This site poses a mixed chemical problem: leucines and phenylalanines that favor burial lie beside acidic and basic side chains that favor water or an opposite charge. A binder has to accommodate both. The target is a metallopeptidase family protein from an Acidobacteriota bacterium, possibly a single domain of it.

Target sequence: MRPREFEQLVEQALAELPDRFKSLIDNVAVVVEQEPDEEELLGLLRSEPPLPSQIVIYRGPILRIARNRRDAVRQIRETVIHELGHYFGLDDEGMAY

The binder is an antibody Fv with a heavy chain (HC) and a light chain (LC), each numbered sequentially.

Starting design: VH: QVQLVQSGAEVKKPGSSVKVSCKASGGSLRNGLVSWVRQAPGQGLEWMGWISLRARKTNYAQKFQGRVIITADESSNTAYMELNSLKSEDTAVYYCAKDTVYTSRSYNRHFVLALDIWGQGTMVTVSS VL: DIVLTQTPLSLPVSLGDQASISCRSSQSVVDSNGYTYLHWYLQKPGQSPKLLIYKVSNRASGVPDRFSGSGSGTDFTLKISRVEAEDLGVYFCSQVEFLFRTTFGAGTKLELK

In silico complex, binder last:
């Protein structure tokens, strides 16, 4: 799947989210990158104040786990929602610090 | 460990408003969401909404949209829930609650999302 | 909207009995990665609710191993292998849906016969 086609899947995933979602992300950008630096991350919250926060969606890792095109859209949507949780201040269970 | 202490019981008349406070100690309210949950006498638990201090965002249950205002003051580490246009049906114990704070920066895709830390509750009685 | 239906609403027991409480959701509560944000709380008389089991089957800190949770999809169960007096109270299941909204079941009162 080409990078431009993946970006269309991201747009589709965001369009499938309810309108109330948009009010929660009005100051957050969703961006696509190809590969993470270190781990097999599906996404990342990037926050460098005073700059707007970014939800990064990693094309490589998502395509490696997605079973088909429809599953890729679902994986993107859930990755966005998860990184939004980090934006709200939630932390994942079980990670070492 | 985080502890939540709420303001004292209140008696209100129909049509008035109430504002309940929830002060955190042992950790910052910026970590995770602060939720408000109520319980009418002899009834079950009812989620009202949450606030994220980090994002400066709220999300309310549809039942309370337009009547509830959840705010927070980061400098005092205190969250507030204000309920307007009170009715006798709003007589309840009001709780603030939040998830367990994990200190890791995570790459996996699962949260706990359970309300592990609860305030002691604030009884609000609405009577004429 | 997801509705959680708990059965029974009242469960009379004798101390030492095994108890089983059901929580059924109107829709699947499993996300596409297999995680299920289905939790159980115990509220003892005059107290705040207390987290008992998180994510179907994980015991919260300090919860004895006589408590176990199980289930998948829409059907979830809390079991107490041997009821003690300190276990009496109201049990609530909950789930967390899209945008981190929590919903609760109506509760099951565990009480002495």
């Amino acid at each position: 799947m080409r990078p431009r086609e993946f970006e269309q899947l991201v747009e589709q995933a965001l369009a499938e989210l309810p309108d109330r979602f948009k009010s929660l992300i009005d100051n957050v950008a969703v961006v696509v990158e190809q590969e993470p630096d270190e781990e097999e991350l599906l996404g990342l919250l990037r926050s460098e104040p005073p700059l707007p926060s970014q939800i990064v969606i990693y094309r490589g890792p998502i395509l490696r786990i997605a079973r088909n095109r429809r599953d890729a859209v679902r994986q993107i949507r859930e990755t966005v929602i998860h990184e939004l949780g980090h934006y709200f201040g939630l932390d994942d269970e079980g990670m070492a610090y | 460990q985080v502890q939540l202490v709420q303001s004292g019981a209140e008696v209100k008349k129909p049509g008035s408003s109430v504002k309940v406070s929830c002060k955190a100690s042992g950790g910052s309210l910026r970590n995770g969401l602060v939720s408000w949950v109520r319980q009418a006498p002899g009834q079950g638990l009812e989620w009202m909404g949450w606030i994220s201090l980090r994002a400066r965002k709220t999300n309310y249950a549809q039942k309370f949209q337009g009547r509830v205002i959840i705010t927070a003051d980061e400098s005092s580490n205190t969250a507030y829930m204000e309920l307007n246009s009170l009715k006798s049906e709003d007589t309840a114990v009001y709780y603030c609650a939040k998830d367990t704070v994990y200190t890791s920066r995570s790459y996996n895709r699962h949260f706990v999302l359970a309300l592990d830390i609860w305030g002691q509750g604030t009884m609000v009685t609405v009577s004429s | 909207d997801i509705v959680l239906t708990q059965t029974p609403l009242s469960l009379p027991v004798s101390l030492g009995d095994q108890a089983s409480i059901s929580c059924r959701s109107s829709q699947s509560v499993v996300d596409s990665n297999g995680y299920t944000y289905l939790h159980w709380y115990l509220q003892k008389p005059g107290q705040s609710p207390k987290l008992l089991i998180y994510k179907v089957s994980n015991r919260a800190s300090g919860v004895p191993d006589r408590f176990s949770g199980s289930g998948s999809g829409t059907d979830f169960t809390l079991k107490i292998s041997r009821v003690e007096a300190e276990d009496l109270g109201v049990y609530f299941c909950s789930q967390v849906e899209f945008l981190f909204r929590t919903t609760f079941g109506a509760g099951t009162k565990l009480e002495l016969k």

Every structure here is a prediction, and every outcome is computed from those structures rather than measured. Each mutant is compared with the working design, the best so far.

Problem: HC S106, in CDR-H3, only grazes target D92. What does the swap S106T do?

Solution: The mutant is predicted to bind more weakly and is dropped. It has no reliable pose, and serine's faint contact does not explain why an added methyl group should hurt.

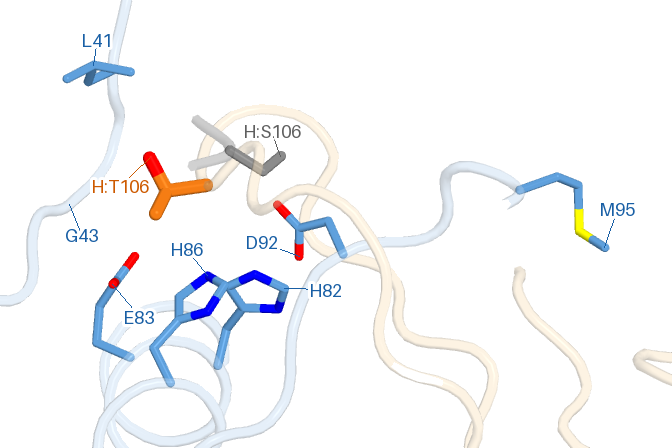
HC S106T near target H82, H86 and D92, with the old side chain gray, the new one orange and target residues blue. The close-ups each come from a single predicted structure, whose polar contacts are dashed; some don't hold up in repeat predictions, and the text doesn't count them.

Problem: HC H110 brushes target H82, D92 and E93, while LC S32 packs against target R74 and E78 and hydrogen-bonds to E78. How do H110Y and S32K fare together?

Solution: Predicted affinity falls sharply, and neither swap is kept. The pose is uncertain. Lysine could pair with E78 but might be repelled by R74, and tyrosine adds bulk, so either could be responsible.

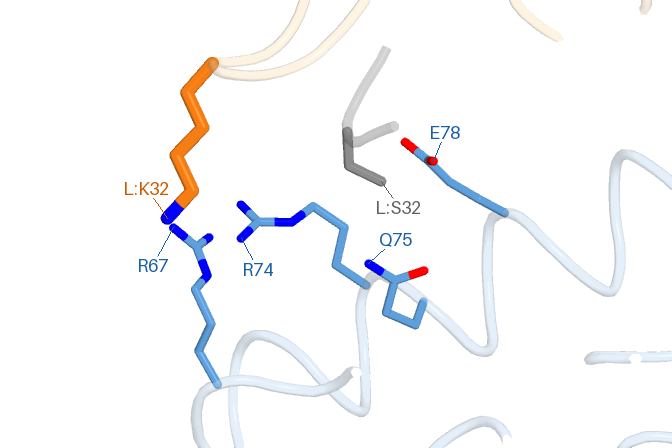
LC S32K overlaid on the earlier pose, with target R74 and E78.

Problem: HC L33, in CDR-H1, rests on target L90. What follows from L33M?

Solution: It scores below the working design and is set aside. No dependable pose emerges, but leucine's compact, branched shape may suit this nonpolar contact better than a longer side chain.

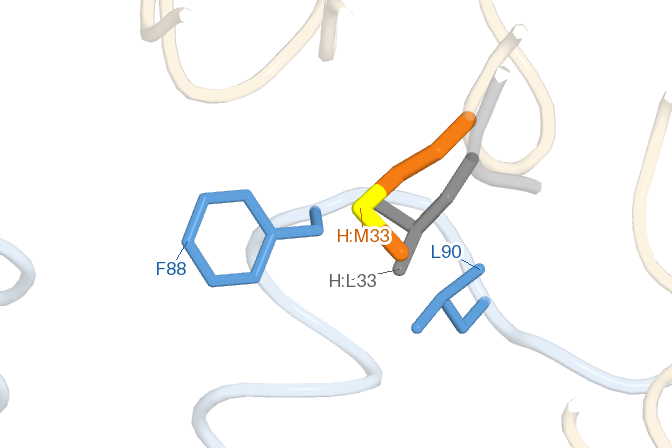
HC L33M beside target F88 and L90.

Problem: HC S52, in CDR-H2, packs against target F88 and hydrogen-bonds to its backbone. What is the effect of S52A?

Solution: Predicted affinity falls, so serine stays. The mutant cannot be placed with confidence. Alanine is small but has no hydroxyl, which suggests that the bond to the target backbone matters.

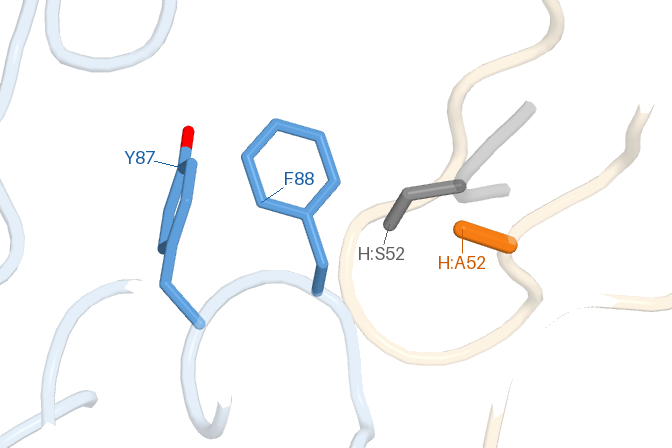
HC S52A beside target Y87 and F88.

Problem: HC R54 lies against target G89. How does R54Q compare?

Solution: This mutant is predicted to bind more weakly and is discarded. Its contacts are unresolved. Glutamine gives up both reach and positive charge, either of which may be useful beside this acidic target loop.

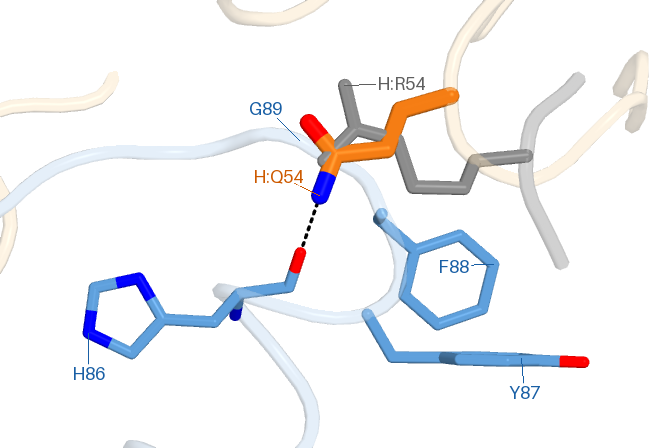
HC R54Q with target Y87, F88 and G89.

Problem: Besides the contact of HC R54 with target G89, HC Y107 packs against target E39 and L41. What happens with R54N plus Y107H?

Solution: The pair scores below the working design, which stands. No trustworthy pose is found. Asparagine, like glutamine, removes length and charge, but the smaller ring at HC 107 could also contribute.

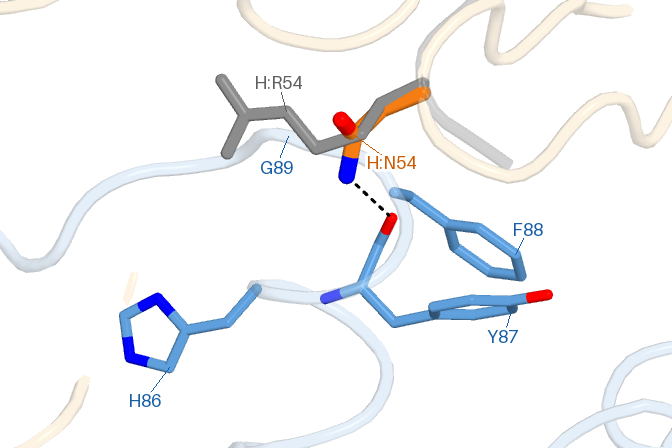
HC R54N with target Y87, F88 and G89.

Problem: HC K57 forms a salt bridge with target D26, hydrogen-bonds to the backbone of target S23 and lies against target L24 and F88. LC S32 touches target R74 and E78. What do K57M and S32Y do?

Solution: Predicted affinity drops, and both are left behind. The geometry is unclear. Methionine cannot make lysine's polar bonds, and tyrosine may crowd the serine's position, but the two effects cannot be separated.

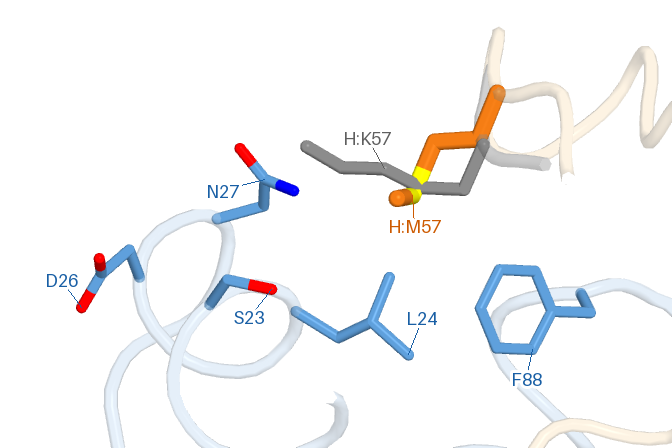
HC K57M with target S23, L24, D26 and F88.

Problem: HC G32 shares a backbone-to-backbone hydrogen bond with target G89, and HC Y102 packs against target E93. How does a mutant with G32D and Y102P fare?

Solution: It is predicted to bind far more weakly and goes no further. With no firm pose, the cause is speculative: aspartate brings negative charge toward an acidic loop, while proline removes an aromatic ring and constrains CDR-H3.

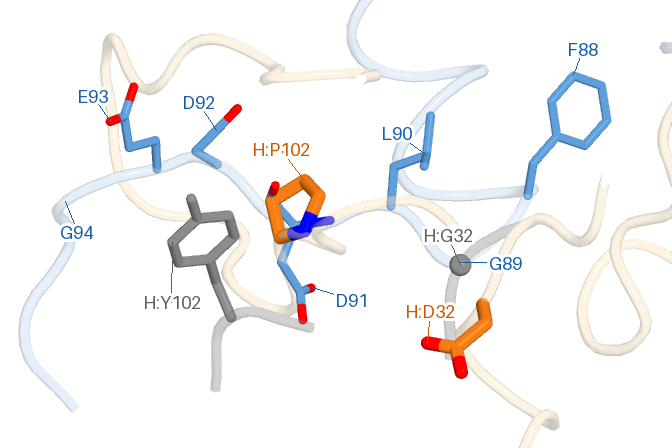
HC G32D and Y102P overlaid on the earlier pose, with target G89, D91 and E93.

Problem: HC F111 lies across target H82, G85, H86, L90, D91 and D92, whereas LC N33 just reaches target Q75 and E78. What comes of F111Y with N33G?

Solution: The mutant scores below the working design and is dropped, with no convincing pose. A polar hydroxyl may fit poorly where phenylalanine nestles, though the added flexibility of glycine could matter too.

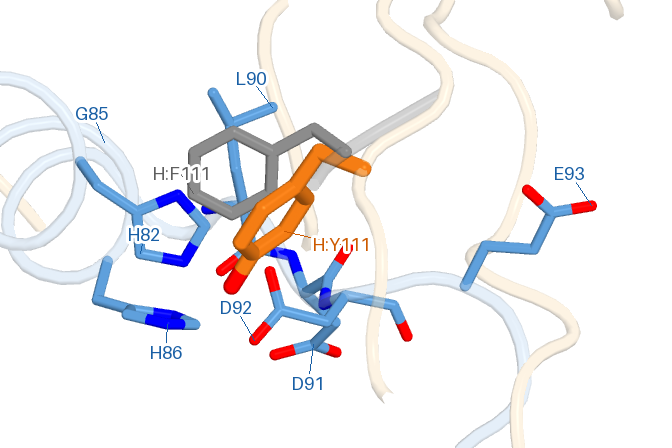
HC F111Y overlaid on the earlier pose, with target H82, G85, H86 and L90.

Problem: HC F111 covers that stretch from target H82 to D92. What does F111E do alone?

Solution: Predicted affinity falls, and phenylalanine remains. The new contacts cannot be established. Glutamate removes the ring and would put an acid near target D91 and D92, so this position probably prefers a nonpolar group.

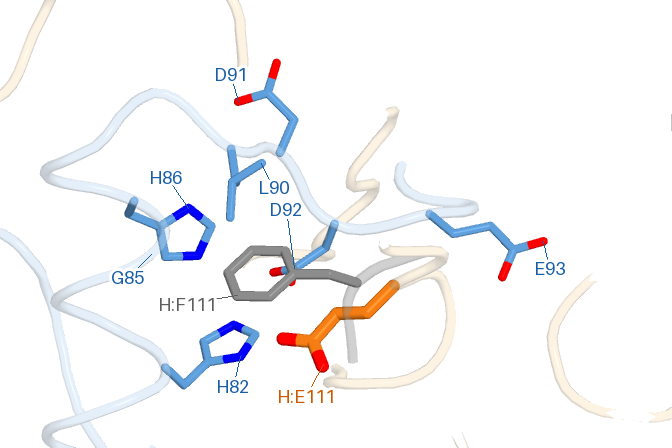
HC F111E overlaid on the earlier pose, with target H86, L90, D91 and D92.

Problem: In CDR-L1, LC N33 lightly touches target Q75 and E78, and LC G34 has no consistent target contact. What results from N33D and G34R?

Solution: The mutant is predicted to bind more tightly and becomes the working design, carrying both swaps forward. LC R34 packs against target E78 and forms a salt bridge with it, despite sitting near the like charge of target R74. LC D33 only skims target I81.

The pose also shifts. LC D31 leaves its unfavorable position near target E78 and pairs with target R20. LC F98 gains a backbone hydrogen bond to R20 and packs against target L90. Meanwhile, HC K57 loses contact with target L24, and LC S32 with target R74. Better charge matching is a plausible explanation, but neither swap is tested alone.

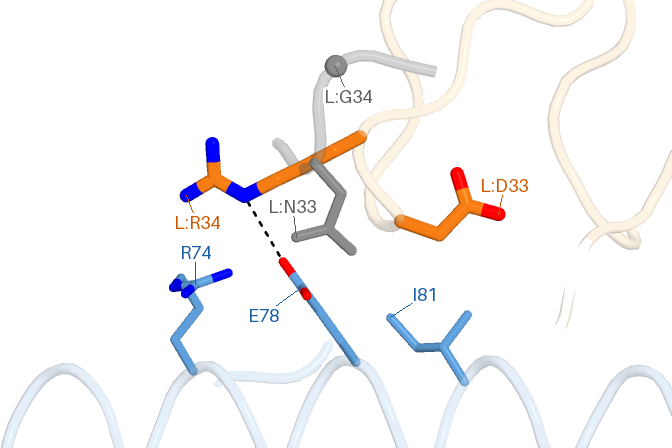
LC N33D and G34R with target R74, E78 and I81, the old binder overlaid on the new pose.

Problem: In this working design, HC L33 still rests on target L90. What about L33Y?

Solution: Predicted affinity falls steeply, so leucine is retained. The pose is unreliable. Taken with the methionine mutant, this suggests a snug space that suits leucine better than a longer or bulkier group.

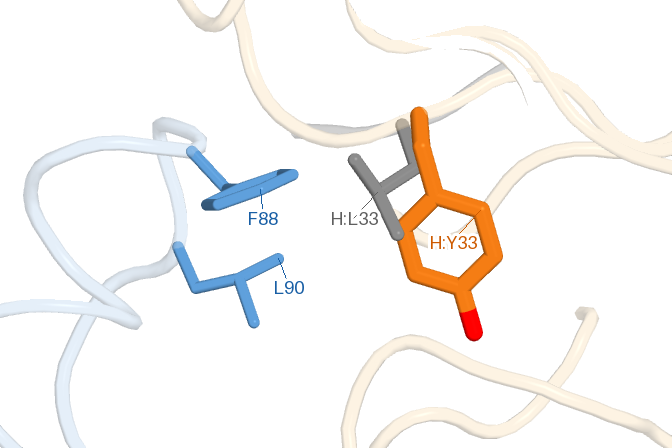
HC L33Y beside target F88 and L90.

Problem: HC S52 keeps its packing against target F88 and its bond to that residue's backbone. How does S52K perform?

Solution: It scores far below the working design and is discarded. No binding arrangement is well supported. Lysine can donate hydrogen bonds but is probably too long here; together with alanine, it points to a need for something both small and polar.

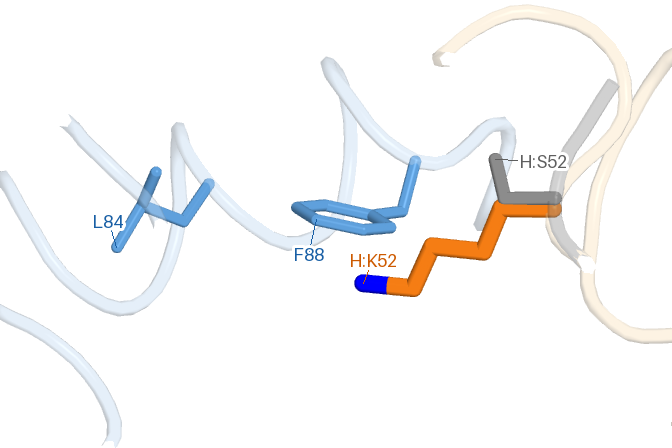
HC S52K overlaid on the earlier pose, with target L84 and F88.

Problem: HC H110 now makes only glancing contact with target H82 and D91. What is the effect of H110P?

Solution: Predicted affinity rises sharply, and the swap joins the working design. Proline itself has no steady contact with the target. Instead, HC R54 and HC R105 both gain salt bridges to target D91, and R105 packs against target H86, while HC F111 loses its contact with D91.

Proline restricts the backbone, so it may favor a CDR-H3 shape that lets the arginines reach the acid. The earlier tyrosine would impose no such restraint, although it came paired with another swap.

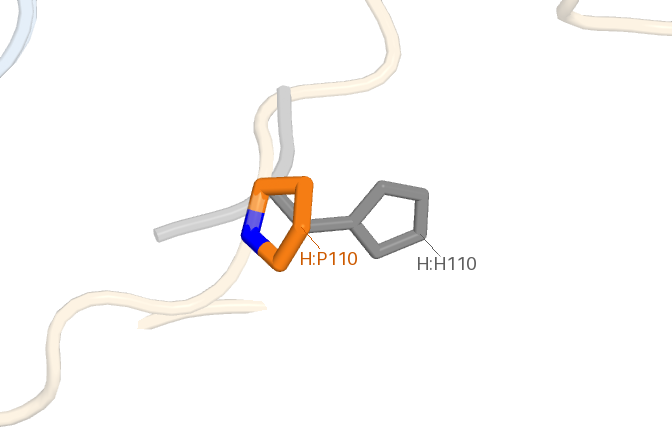
HC H110P, with no target residue close enough to be drawn.

Problem: At this stage HC R109 barely reaches target H82, and LC F100 packs against target R20. What do R109L and F100L do together?

Solution: The mutant is predicted to bind much more weakly, and neither swap is adopted. Its pose is in doubt. Leucine at LC 100 lacks an aromatic face to lay against arginine, and leucine at HC 109 removes a positive charge. Either loss might count.

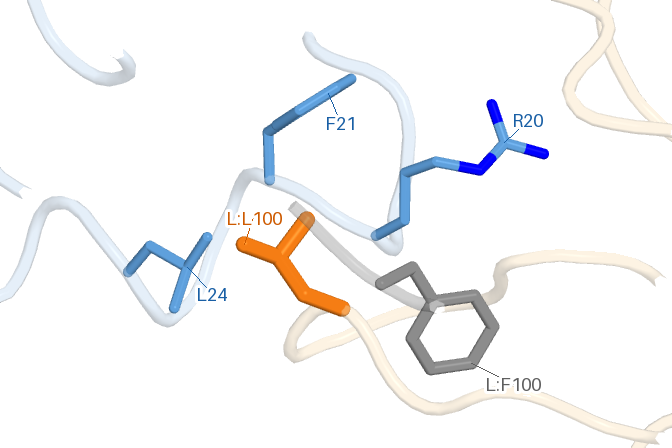
LC F100L with target R20, F21 and L24.

Problem: Neither HC D99 nor HC Y107 has a stable target contact in the working design. How do D99V and Y107F fare?

Solution: The pair scores far below it and is dropped, again without a credible pose. Target contacts do not explain this result. One or both of the lost polar groups may help shape CDR-H3.

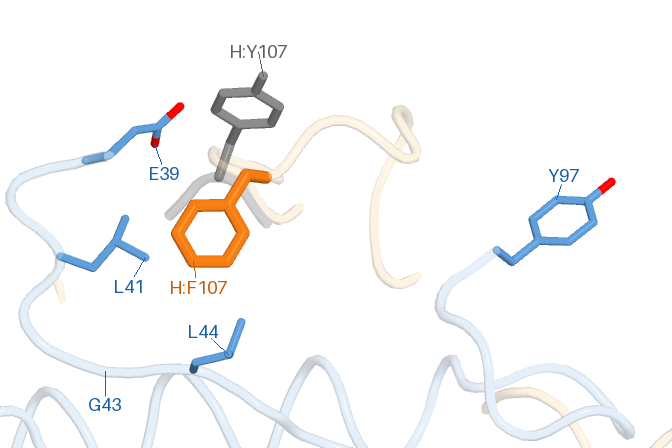
HC Y107F with target E39, L41 and L44.

The best design overall carries LC N33D, LC G34R and HC H110P. It is predicted to bind far more tightly than the start, and its modelled interface is moderately confident.

Final design: VH: QVQLVQSGAEVKKPGSSVKVSCKASGGSLRNGLVSWVRQAPGQGLEWMGWISLRARKTNYAQKFQGRVIITADESSNTAYMELNSLKSEDTAVYYCAKDTVYTSRSYNRPFVLALDIWGQGTMVTVSS VL: DIVLTQTPLSLPVSLGDQASISCRSSQSVVDSDRYTYLHWYLQKPGQSPKLLIYKVSNRASGVPDRFSGSGSGTDFTLKISRVEAEDLGVYFCSQVEFLFRTTFGAGTKLELK

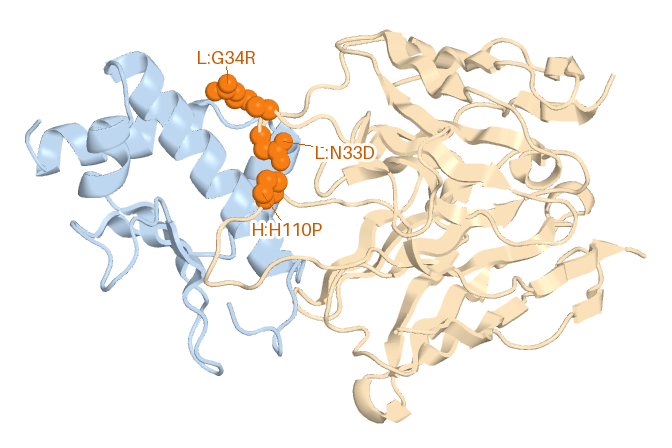
The final complex, with the target pale blue, the binder pale orange and side chains that differ from the start as orange spheres.

The predictions favor a nonpolar center with matched charges around it. HC F111 covers target H82, G85, H86 and L90, and HC L113 also meets L90. LC F98 and L99 spread over target F21, L24, I81, L84 and F88. HC W50 and A55 pack against F88 as well, while the small hydroxyl side chain of HC S52 bonds to its backbone and HC G32 bonds to the backbone of target G89.

Around that center, the models favor arginines facing the target's acids: HC R54 at D91, HC R105 at D91 and E93, and LC R34 at E78. Target R20 takes an acid, LC D31, and an aromatic neighbor, LC F100. Proline at HC 110 appears to help indirectly, through loop shape.

The predictions disfavor longer or bulkier groups at HC 33, removing or lengthening the polar side chain at HC 52, neutral amides at HC 54 and added polarity at HC 111. They also counsel caution with CDR-H3 residues that hardly touch the target, since swaps there can move predicted affinity strongly in either direction.